The target is a nucleoside diphosphate kinase regulator from Bacteria; the sequence may be one domain of it.

Target sequence: MTNRTIHITAPDMERLRTLIADLGGGPRGGGGGGSGDDRDRPYLAVLTTELARAVVVGQDEIPPDVVTMNSRVRLRDGRRTWIMTLVFPENADPEEGCISVLAPLGAAILGCRVGQSVRFRVPGGEERSCDILNILYQPEAAGDLHL

Starting binder, an 82-residue minibinder: MNKSVEEIEKEAYEKYGRLKKVLKKSEDEKIWEKANYFFLSFGNSMYLIKIISKSDEETKKKFFKIFDKLSKLIEKFIEKNQ

Here is the predicted structure of the unmutated complex.
């Protein structure tokens, strides 16, 4: 609901910026990319905007209650709880609950803390909300720094 | 085999609608959870199709490969549960 500062590790930020650059194109499409596709922009624009405001921290300095890339997180949308793992797109695997950071939920949850609520919009325009209940696994807290 | 971007987009919206029905009718928690994962993953990929189609050839190849894999998994899931 309110403006909040998100925290992202330096390695995650670098990889996420590369991902966004690949999708937006550089000089090959740099100035004109996305200008005509307003309905497609909100999902990528959410991630881009959040990254522009993020505080970058070292992997050893990220709080353990912050959702980082490859974190396994328990969520609630008011009806049910479920568990997801936040992943880069090449590792998306819905059968294993691995949700891409490019998904609106993924973009909305990255860098947020346990106890926060996030809002995101699904195709068709419906807005959904999720509460972050707890983090079951954060690579940084577990010492898994090569993910 | 090779499909136009328009054909890919049309098929994706059709699959999305079928997924939404599975999610809406699911009372089994395991089926609901899996439908929810597919719904969240696939729905977002649909909006990226246009963006990806305007990207350079290497980016297009990479992301449409991911999308094709996801689309096949979703079709299998829908057929089993619809």
């Amino acid at each position: 609901m309110t403006n909040r500062t998100i925290h992202i590790t330096a390695p995650d930020m670098e990889r996420l910026r590369t991902l966004i650059a690949d999708l937006g194109g550089g000089p090959r499409g740099g100035g004109g990319g996305g200008s005509g596709d307003d309905r497609d922009r909100p999902y990528l624009a959410v991630l881009t905007t959040e990254l522009a405001r993020a505080v970058v921290v070292g992997q050893d300095e990220i709080p353990p209650d912050v959702v980082t890339m490859n974190s396994r997180v328990r969520l609630r949308d008011g009806r049910r709880t479920w568990i997801m793992t936040l992943v880069f797109p090449e590792n998306a695997d819905p059968e294993e609950g691995c949700i891409s950071v490019l998904a609106p939920l993924g973009a909305a949850i990255l860098g947020c803390r346990v106890g926060q609520s996030v809002r995101f919009r699904v195709p068709g325009g419906e807005e959904r909300s999720c509460d972050i209940l707890n983090i079951l696994y954060q690579p940084e807290a577990a010492g898994d720094l090569h993910l | 085999m090779n499909k136009s971007v328009e054909e890919i987009e049309k098929e994706a919206y059709e699959k999305y609608g079928r997924l939404k029905k599975v999610l809406k009718k699911s009372e089994d928690e395991k089926i609901w959870e899996k439908a929810n994962y597919f719904f969240l993953s696939f729905g977002n990929s649909m909006y990226l199709i246009k963006i990806i189609s305007k990207s350079d050839e290497e980016t297009k190849k990479k992301f449409f490969k991911i999308f094709d894999k996801l689309s096949k998994l979703i079709e299998k899931f829908i057929e089993k549960n619809q």

Nothing here was measured in a lab: the structures are computed, and each effect was called from how a structure prediction model rated the interface.

## Step 1: K34S

K34 sits on the binder's helix 2. In the starting design, the first parent, its side chain only grazed the target's E95. The replacement swapped this long, positively charged side chain for a small polar one.

Taken alone, the K34S variant may well bind the target far less tightly than the parent. No trustworthy docked arrangement was predicted, so there are no new contacts to read. Losing a positive charge near an acidic residue may have hurt, but so slight a contact doesn't explain so large a drop. The parent stayed as it was.

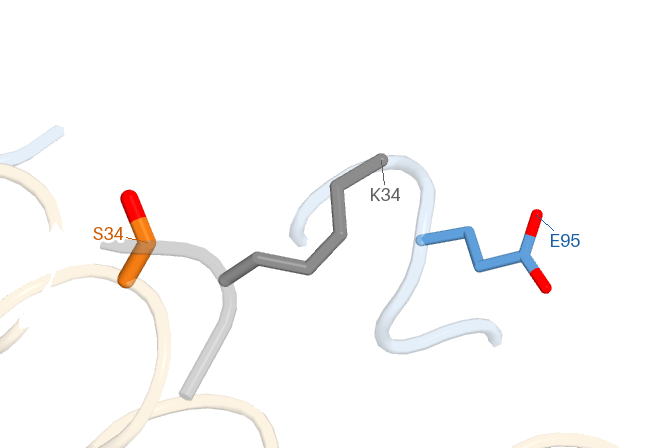
K34S near the target's E95, with the old side chain in gray, the new one in orange and the target in blue, the variant laid onto the earlier design's pose. These views use one predicted model apiece and draw its polar contacts as dashes; the discussion ignores those that don't recur across predictions.

## Step 2: L40R

L40, also on helix 2, lay against the target's F120, a greasy contact between two nonpolar side chains. The replacement put a long, charged arginine there.

Versus the parent, the L40R variant is probably the weaker binder, and by a wide margin. Again the prediction gave no dependable placement on the target. The likely reason is that a charged side chain is a poor match for a nonpolar contact. L40 was kept.

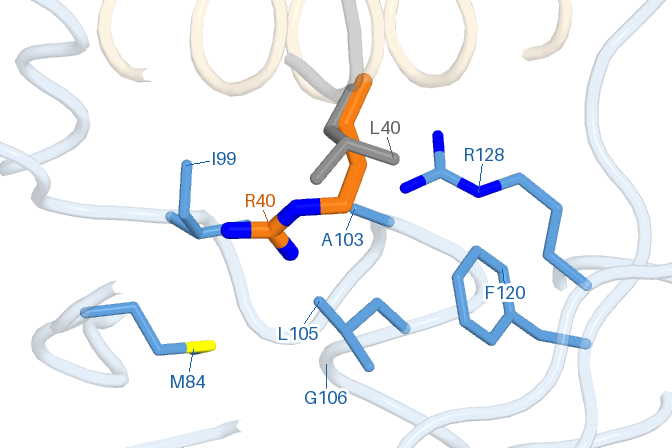
L40R laid onto the earlier design's pose, with the target's M84, I99, A103, L105, G106, F120 and R128 drawn.

## Step 3: N44E

N44 is further along helix 2, where it touched the target's A103 and P104. The replacement made the side chain slightly longer and gave it a negative charge.

N44E and its predicted consequence for complex formation with the target: a gain. E44 formed a hydrogen bond to the target's S100 and rested on L102 and A103, while the contact with P104 went. The new polar contact with S100 probably helped. E44 was carried forward into the new parent.

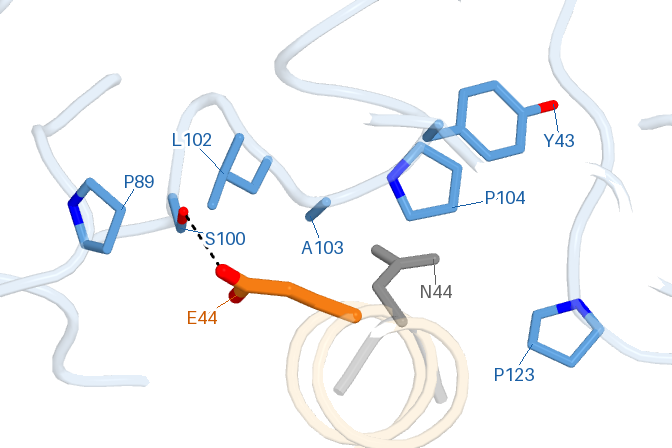
N44E, with the target's Y43, P89, S100, L102, A103, P104 and P123 drawn.

## Step 4: Y16F

Y16 is on helix 1, with its ring against the target's P123. The replacement kept the ring and removed only the hydroxyl.

Mutant: Y16F; predicted classification: affinity-neutral. F16 still covered P123. Elsewhere, the binder's Y47 picked up the target's V122, and the binder's N36 lost its hydrogen bond to the target's R128. The aromatic ring seems to be what mattered here, with the hydroxyl dispensable. The parent kept Y16.

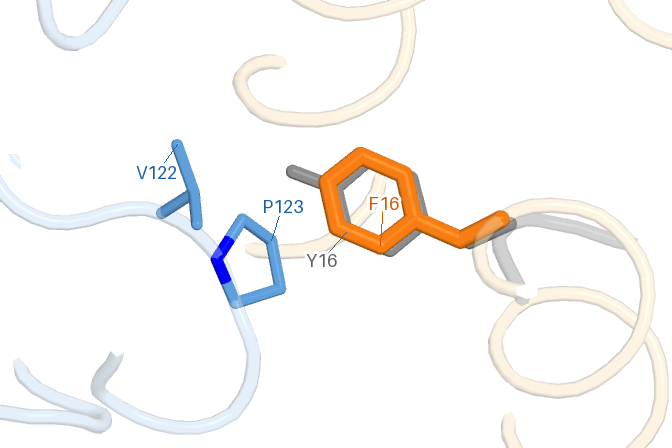
Y16F, with the target's V122 and P123 drawn.

## Step 5: L23M/Y47I/S55K

Three replacements came together. The binder's L23, on helix 1, brushed the target's R128. Y47, on helix 2, touched Y43, P104 and P123. S55, in the loop after helix 2, had no lasting contact.

Looking at L23M/Y47I/S55K, the predicted binding verdict is favorable. M23 still only brushed R128. I47 kept Y43 and P104 but gave up P123. K55 was the most visible change: its side chain hydrogen-bonded to the backbone of the target's D22 and L23 and lay along L23. Those added contacts may have contributed, but this step alone can't divide the credit. All three replacements were carried forward.

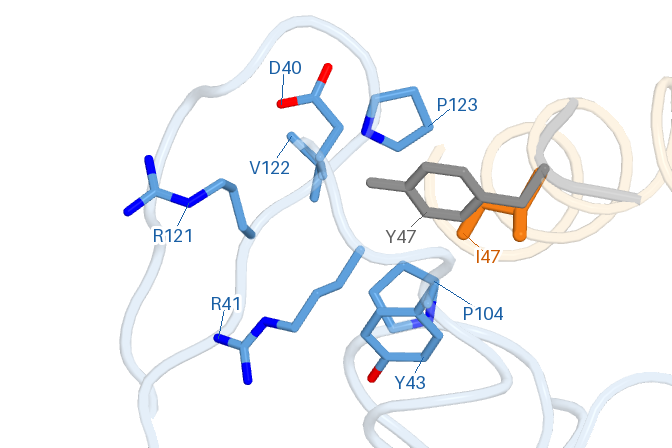
Y47I, with the target's D40, R41, Y43, P104, R121, V122 and P123 drawn.

## Step 6: M23L

This replacement put leucine back at position 23 on helix 1, leaving I47 and K55 in place. M23 had only a marginal contact with the target's R128.

The M23L variant is predicted to associate with the target as readily as the parent. L23 made the same marginal contact. Both side chains are nonpolar and similar in size, which fits the lack of change. It also suggests that the methionine was not what drove the gain in step 5. The parent kept M23.

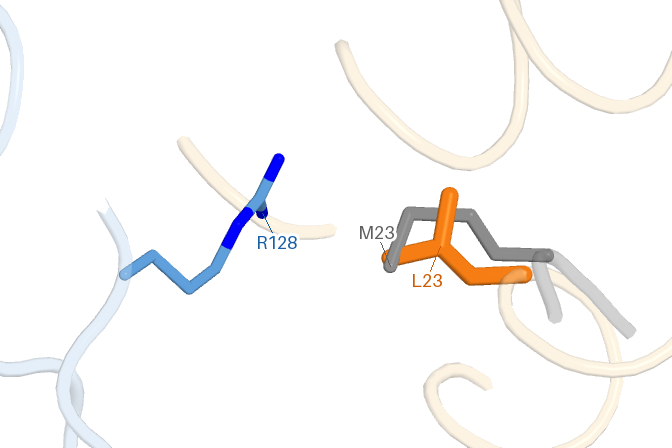
M23L, with the target's R128 drawn.

## Step 7: W32Y

W32, near the start of helix 2, covered the target's R80 and W82 with its large ring system. Tyrosine is also aromatic, but smaller and with a hydroxyl.

Taken alone, the W32Y variant may well bind the target less tightly than the parent. Y32 gained a hydrogen bond to the target's D77 and stayed on R80, but no longer reached W82. The binder's Y37 also gained contact with I83. The likely cost was the lost aromatic contact with W82, which the new hydrogen bond did not make up for. W32 stayed.

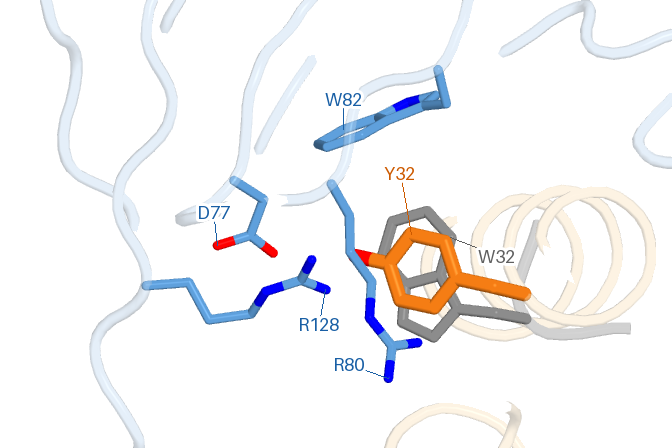
W32Y, with the target's D77, R80, W82 and R128 drawn.

## Step 8: Y37A

Y37, in the middle of helix 2, touched the target's W82, P94, G97 and I99, and its side chain hydrogen-bonded to the backbone of I83. Alanine removed nearly all of that side chain.

Versus the parent, the Y37A variant is probably a much weaker binder. A37 kept only P94. The binder's E33 took up a hydrogen bond to the backbone of I83, but Y13 and M46 both lost the target's P123. Alanine is probably just too small to replace what the tyrosine covered. Y37 stayed.

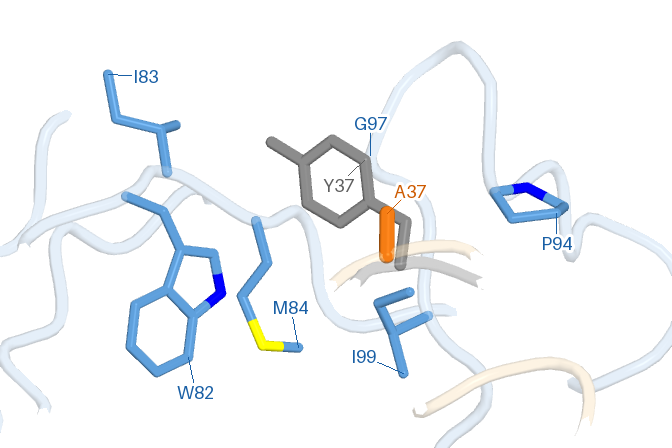
Y37A, with the target's W82, I83, M84, P94, G97 and I99 drawn.

## Step 9: K20Y/L40F

K20, on helix 1, formed a salt bridge with the target's E126. L40, on helix 2, lay against L105. The pair of replacements exchanged the lysine for an aromatic residue and the leucine for a larger nonpolar one.

K20Y/L40F and its predicted consequence for complex formation with the target: no real difference. Y20 merely skimmed E126 and R128, so the salt bridge was gone. F40 reached W82, L105 and F120, and the binder's N36 also touched W82. The wider nonpolar contact may have offset the lost charge pair, but the two effects weren't separated. Neither replacement was kept.

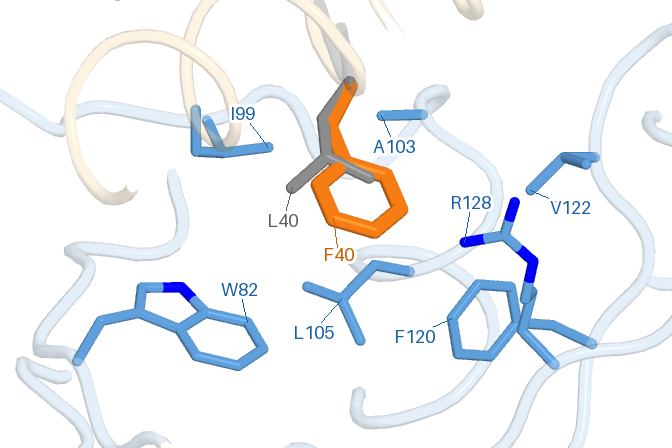
L40F, with the target's W82, I99, A103, L105, F120, V122 and R128 drawn.

## Step 10: L48F/I51A/K55R

The binder's L48 and I51, on helix 2, both touched the target's L23, and I51 also touched L44. K55, in the loop, held the backbone of D22 and L23 and lay on L23. The replacements enlarged the first side chain, shrank the second and swapped one positive charge for another.

Mutant: L48F/I51A/K55R; predicted classification: affinity-neutral. F48 moved onto Y43 and L102, A51 had no lasting contact, and R55 barely reached D22 and L23. The binder's Y37 gained I83. The larger ring at 48 may have compensated for losses at the other two positions, though the trio can't show that. The parent was unchanged.

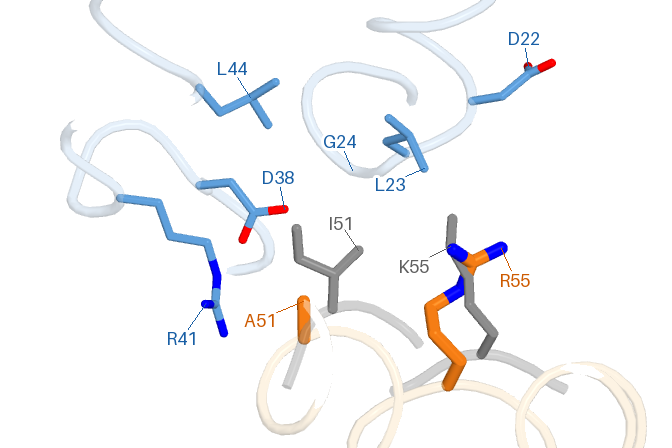
K55R and I51A, with the target's D22, L23, G24, D38, R41 and L44 drawn.

## Step 11: E29D/K50P

E29, at the start of helix 2, came just within reach of the target's R80. K50, near the other end of that helix, had no stable contact in this parent. The replacements shortened the acid by one carbon and put a proline in place of the lysine.

Looking at E29D/K50P, the predicted binding verdict is favorable. D29 formed a salt bridge with R80, P50 lay against R41, and the binder's Y13 gained a hydrogen bond to the backbone of G124. The new charge pair is one plausible contributor, but the replacements came together and neither gets sole credit. Both went into the new parent.

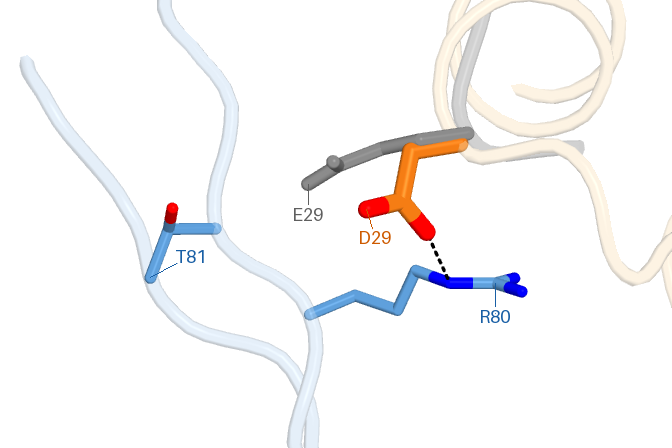
E29D, with the target's R80 and T81 drawn.

## Step 12: M46I

M46 is on helix 2, against the target's P123. Isoleucine is also nonpolar, but branched and less flexible.

With M46I in place, the binder is predicted to associate with the target more readily than the parent. I46 kept the same contact with P123, while Y13 lost its hydrogen bond to the backbone of G124. The listed contacts therefore don't explain the gain; a stiffer side chain may suit this spot, but that is only a guess. I46 was carried forward.

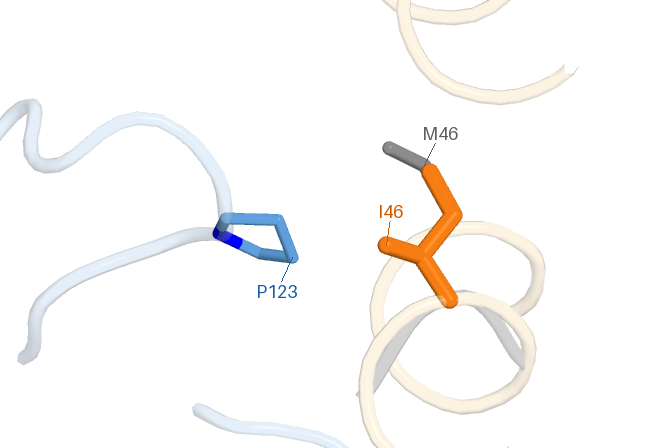
M46I, with the target's P123 drawn.

## Step 13: Y16F/E33K/P50S

Y16, on helix 1, touched the target's P123. E33, on helix 2, lay on W82. P50, near the end of helix 2, had no stable contact in this parent. The replacements removed a hydroxyl, reversed a charge and exchanged the proline for serine.

Taken together, the Y16F/E33K/P50S replacements may well make the binder hold the target less tightly than the parent. F16 touched V122 as well as P123, K33 stayed on W82, and S50 touched nothing steadily. Y37 lost I83, I47 lost P104 and I51 lost L44. Y16F looked neutral alone in step 4, so E33K or P50S is the likelier problem, though the parent had changed since then. None was kept.

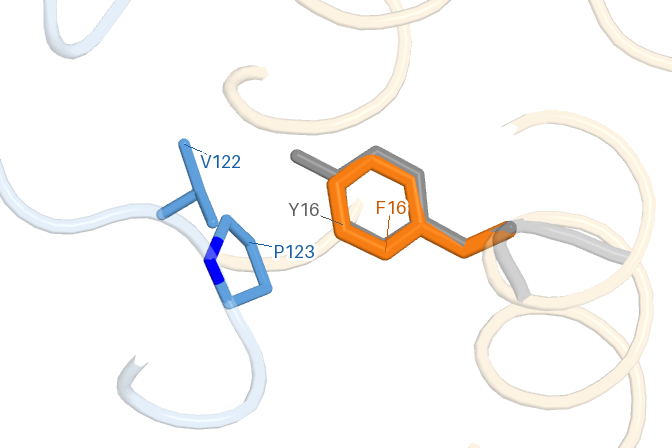
Y16F in the step 13 variant, with the target's V122 and P123 drawn.

## Step 14: D29L

D29, at the start of helix 2, held the target's R80 in a salt bridge. Leucine is larger, nonpolar and uncharged.

Versus the parent, the D29L variant is probably an equally good binder. L29 barely met R80, and the salt bridge was gone. That charge pair seems to add little here, which weakens the case for it as the main source of the step 11 gain. The parent kept D29.

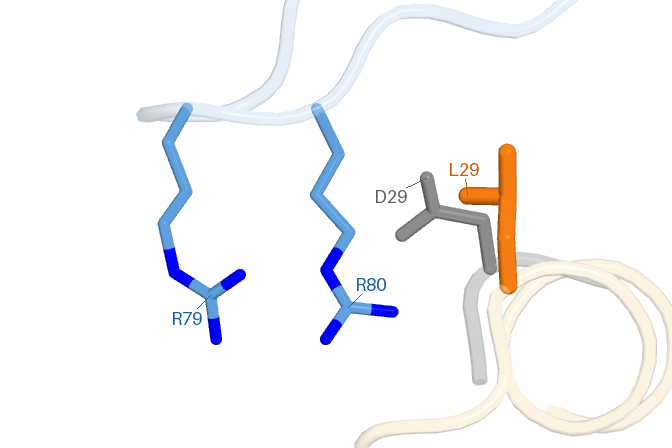
D29L, with the target's R79 and R80 drawn.

## Step 15: D29I/W32E

This step changed D29 again, now to isoleucine, together with W32, which covered the target's R80 and W82. Glutamate at 32 is smaller, charged and not aromatic.

D29I/W32E and its predicted consequence for complex formation with the target: a large loss. The prediction offered no reliable bound arrangement. Since D29L was tolerated and W32Y was not, losing the tryptophan is the likelier cause, but D29I was never tried alone. Both original residues stayed.

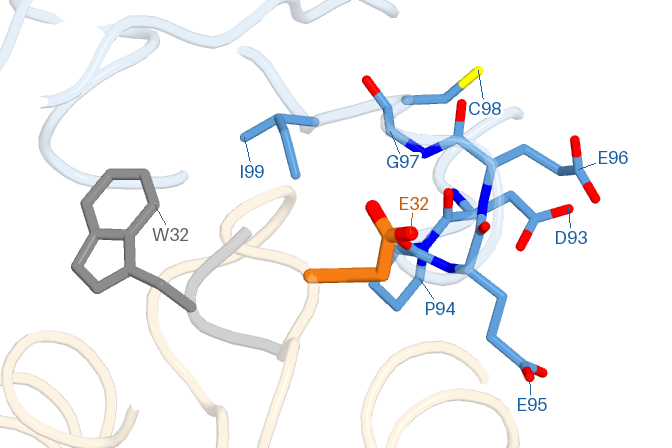
W32E laid onto the earlier design's pose, with the target's D93, P94, E95, E96, G97, C98 and I99 drawn.

## Step 16: Y16W

Y16, on helix 1, still lay against the target's P123. Tryptophan keeps the aromatic character but is considerably bulkier.

Mutant: Y16W; predicted classification: strongly affinity-reducing. W16 touched both V122 and P123, so local contact was not lost, while the binder's I51 lost L44. The extra bulk may have been hard to fit, but the contacts don't account for a drop this large. Y16 stayed.

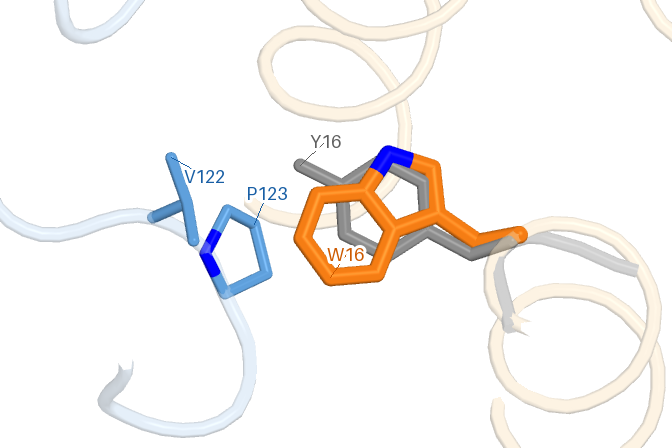
Y16W, with the target's V122 and P123 drawn.

## Where it ended up

The best design overall was the parent set in step 12, carrying L23M, E29D, N44E, M46I, Y47I, K50P and S55K. It is predicted to bind far better than the starting design.

Final binder: MNKSVEEIEKEAYEKYGRLKKVMKKSEDDKIWEKANYFFLSFGESIILIPIISKKDEETKKKFFKIFDKLSKLIEKFIEKNQ

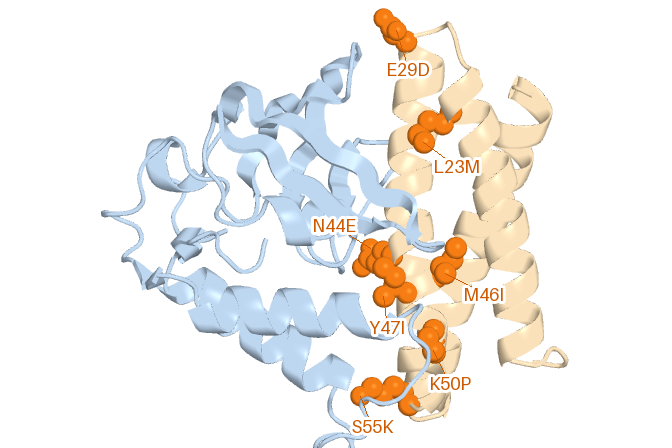
The whole final complex, with the target in pale blue, the binder in pale orange and the side chains that differ from the start as orange spheres.

## What this target wants from a binder

The predictions favor a binder whose helix 2 carries most of the interface. Its center should be aromatic: W32 over the target's R80 and W82, and Y37 across W82, I83, P94, G97 and I99. Shrinking either one was predicted to hurt, and tyrosine was not enough at 32. Position 40 wants a nonpolar side chain facing L105 and F120. Leucine worked, phenylalanine was tolerated alongside K20Y, and arginine was predicted to be very damaging.

Further along, glutamate at 44 is favored for its contact with S100, and isoleucine at 46 against P123. Isoleucine at 47 and lysine at 55 arrived together in a favorable step, so their shares are unknown; K55 does reach the backbone of D22 and L23. On helix 1, position 16 wants a single aromatic ring on P123. Tyrosine is the safe choice, phenylalanine was neutral alone, and tryptophan is best avoided.

Some positions look forgiving. Leucine and methionine were equivalent at 23, and position 29 accepted leucine in place of aspartate. Proline at 50 came in with a gain and serine there went with a loss, but always alongside other changes, so that preference is tentative. K34 deserves caution: its contact looked trivial, yet serine there was predicted to be very costly. A small contact is not proof that a residue is free to change.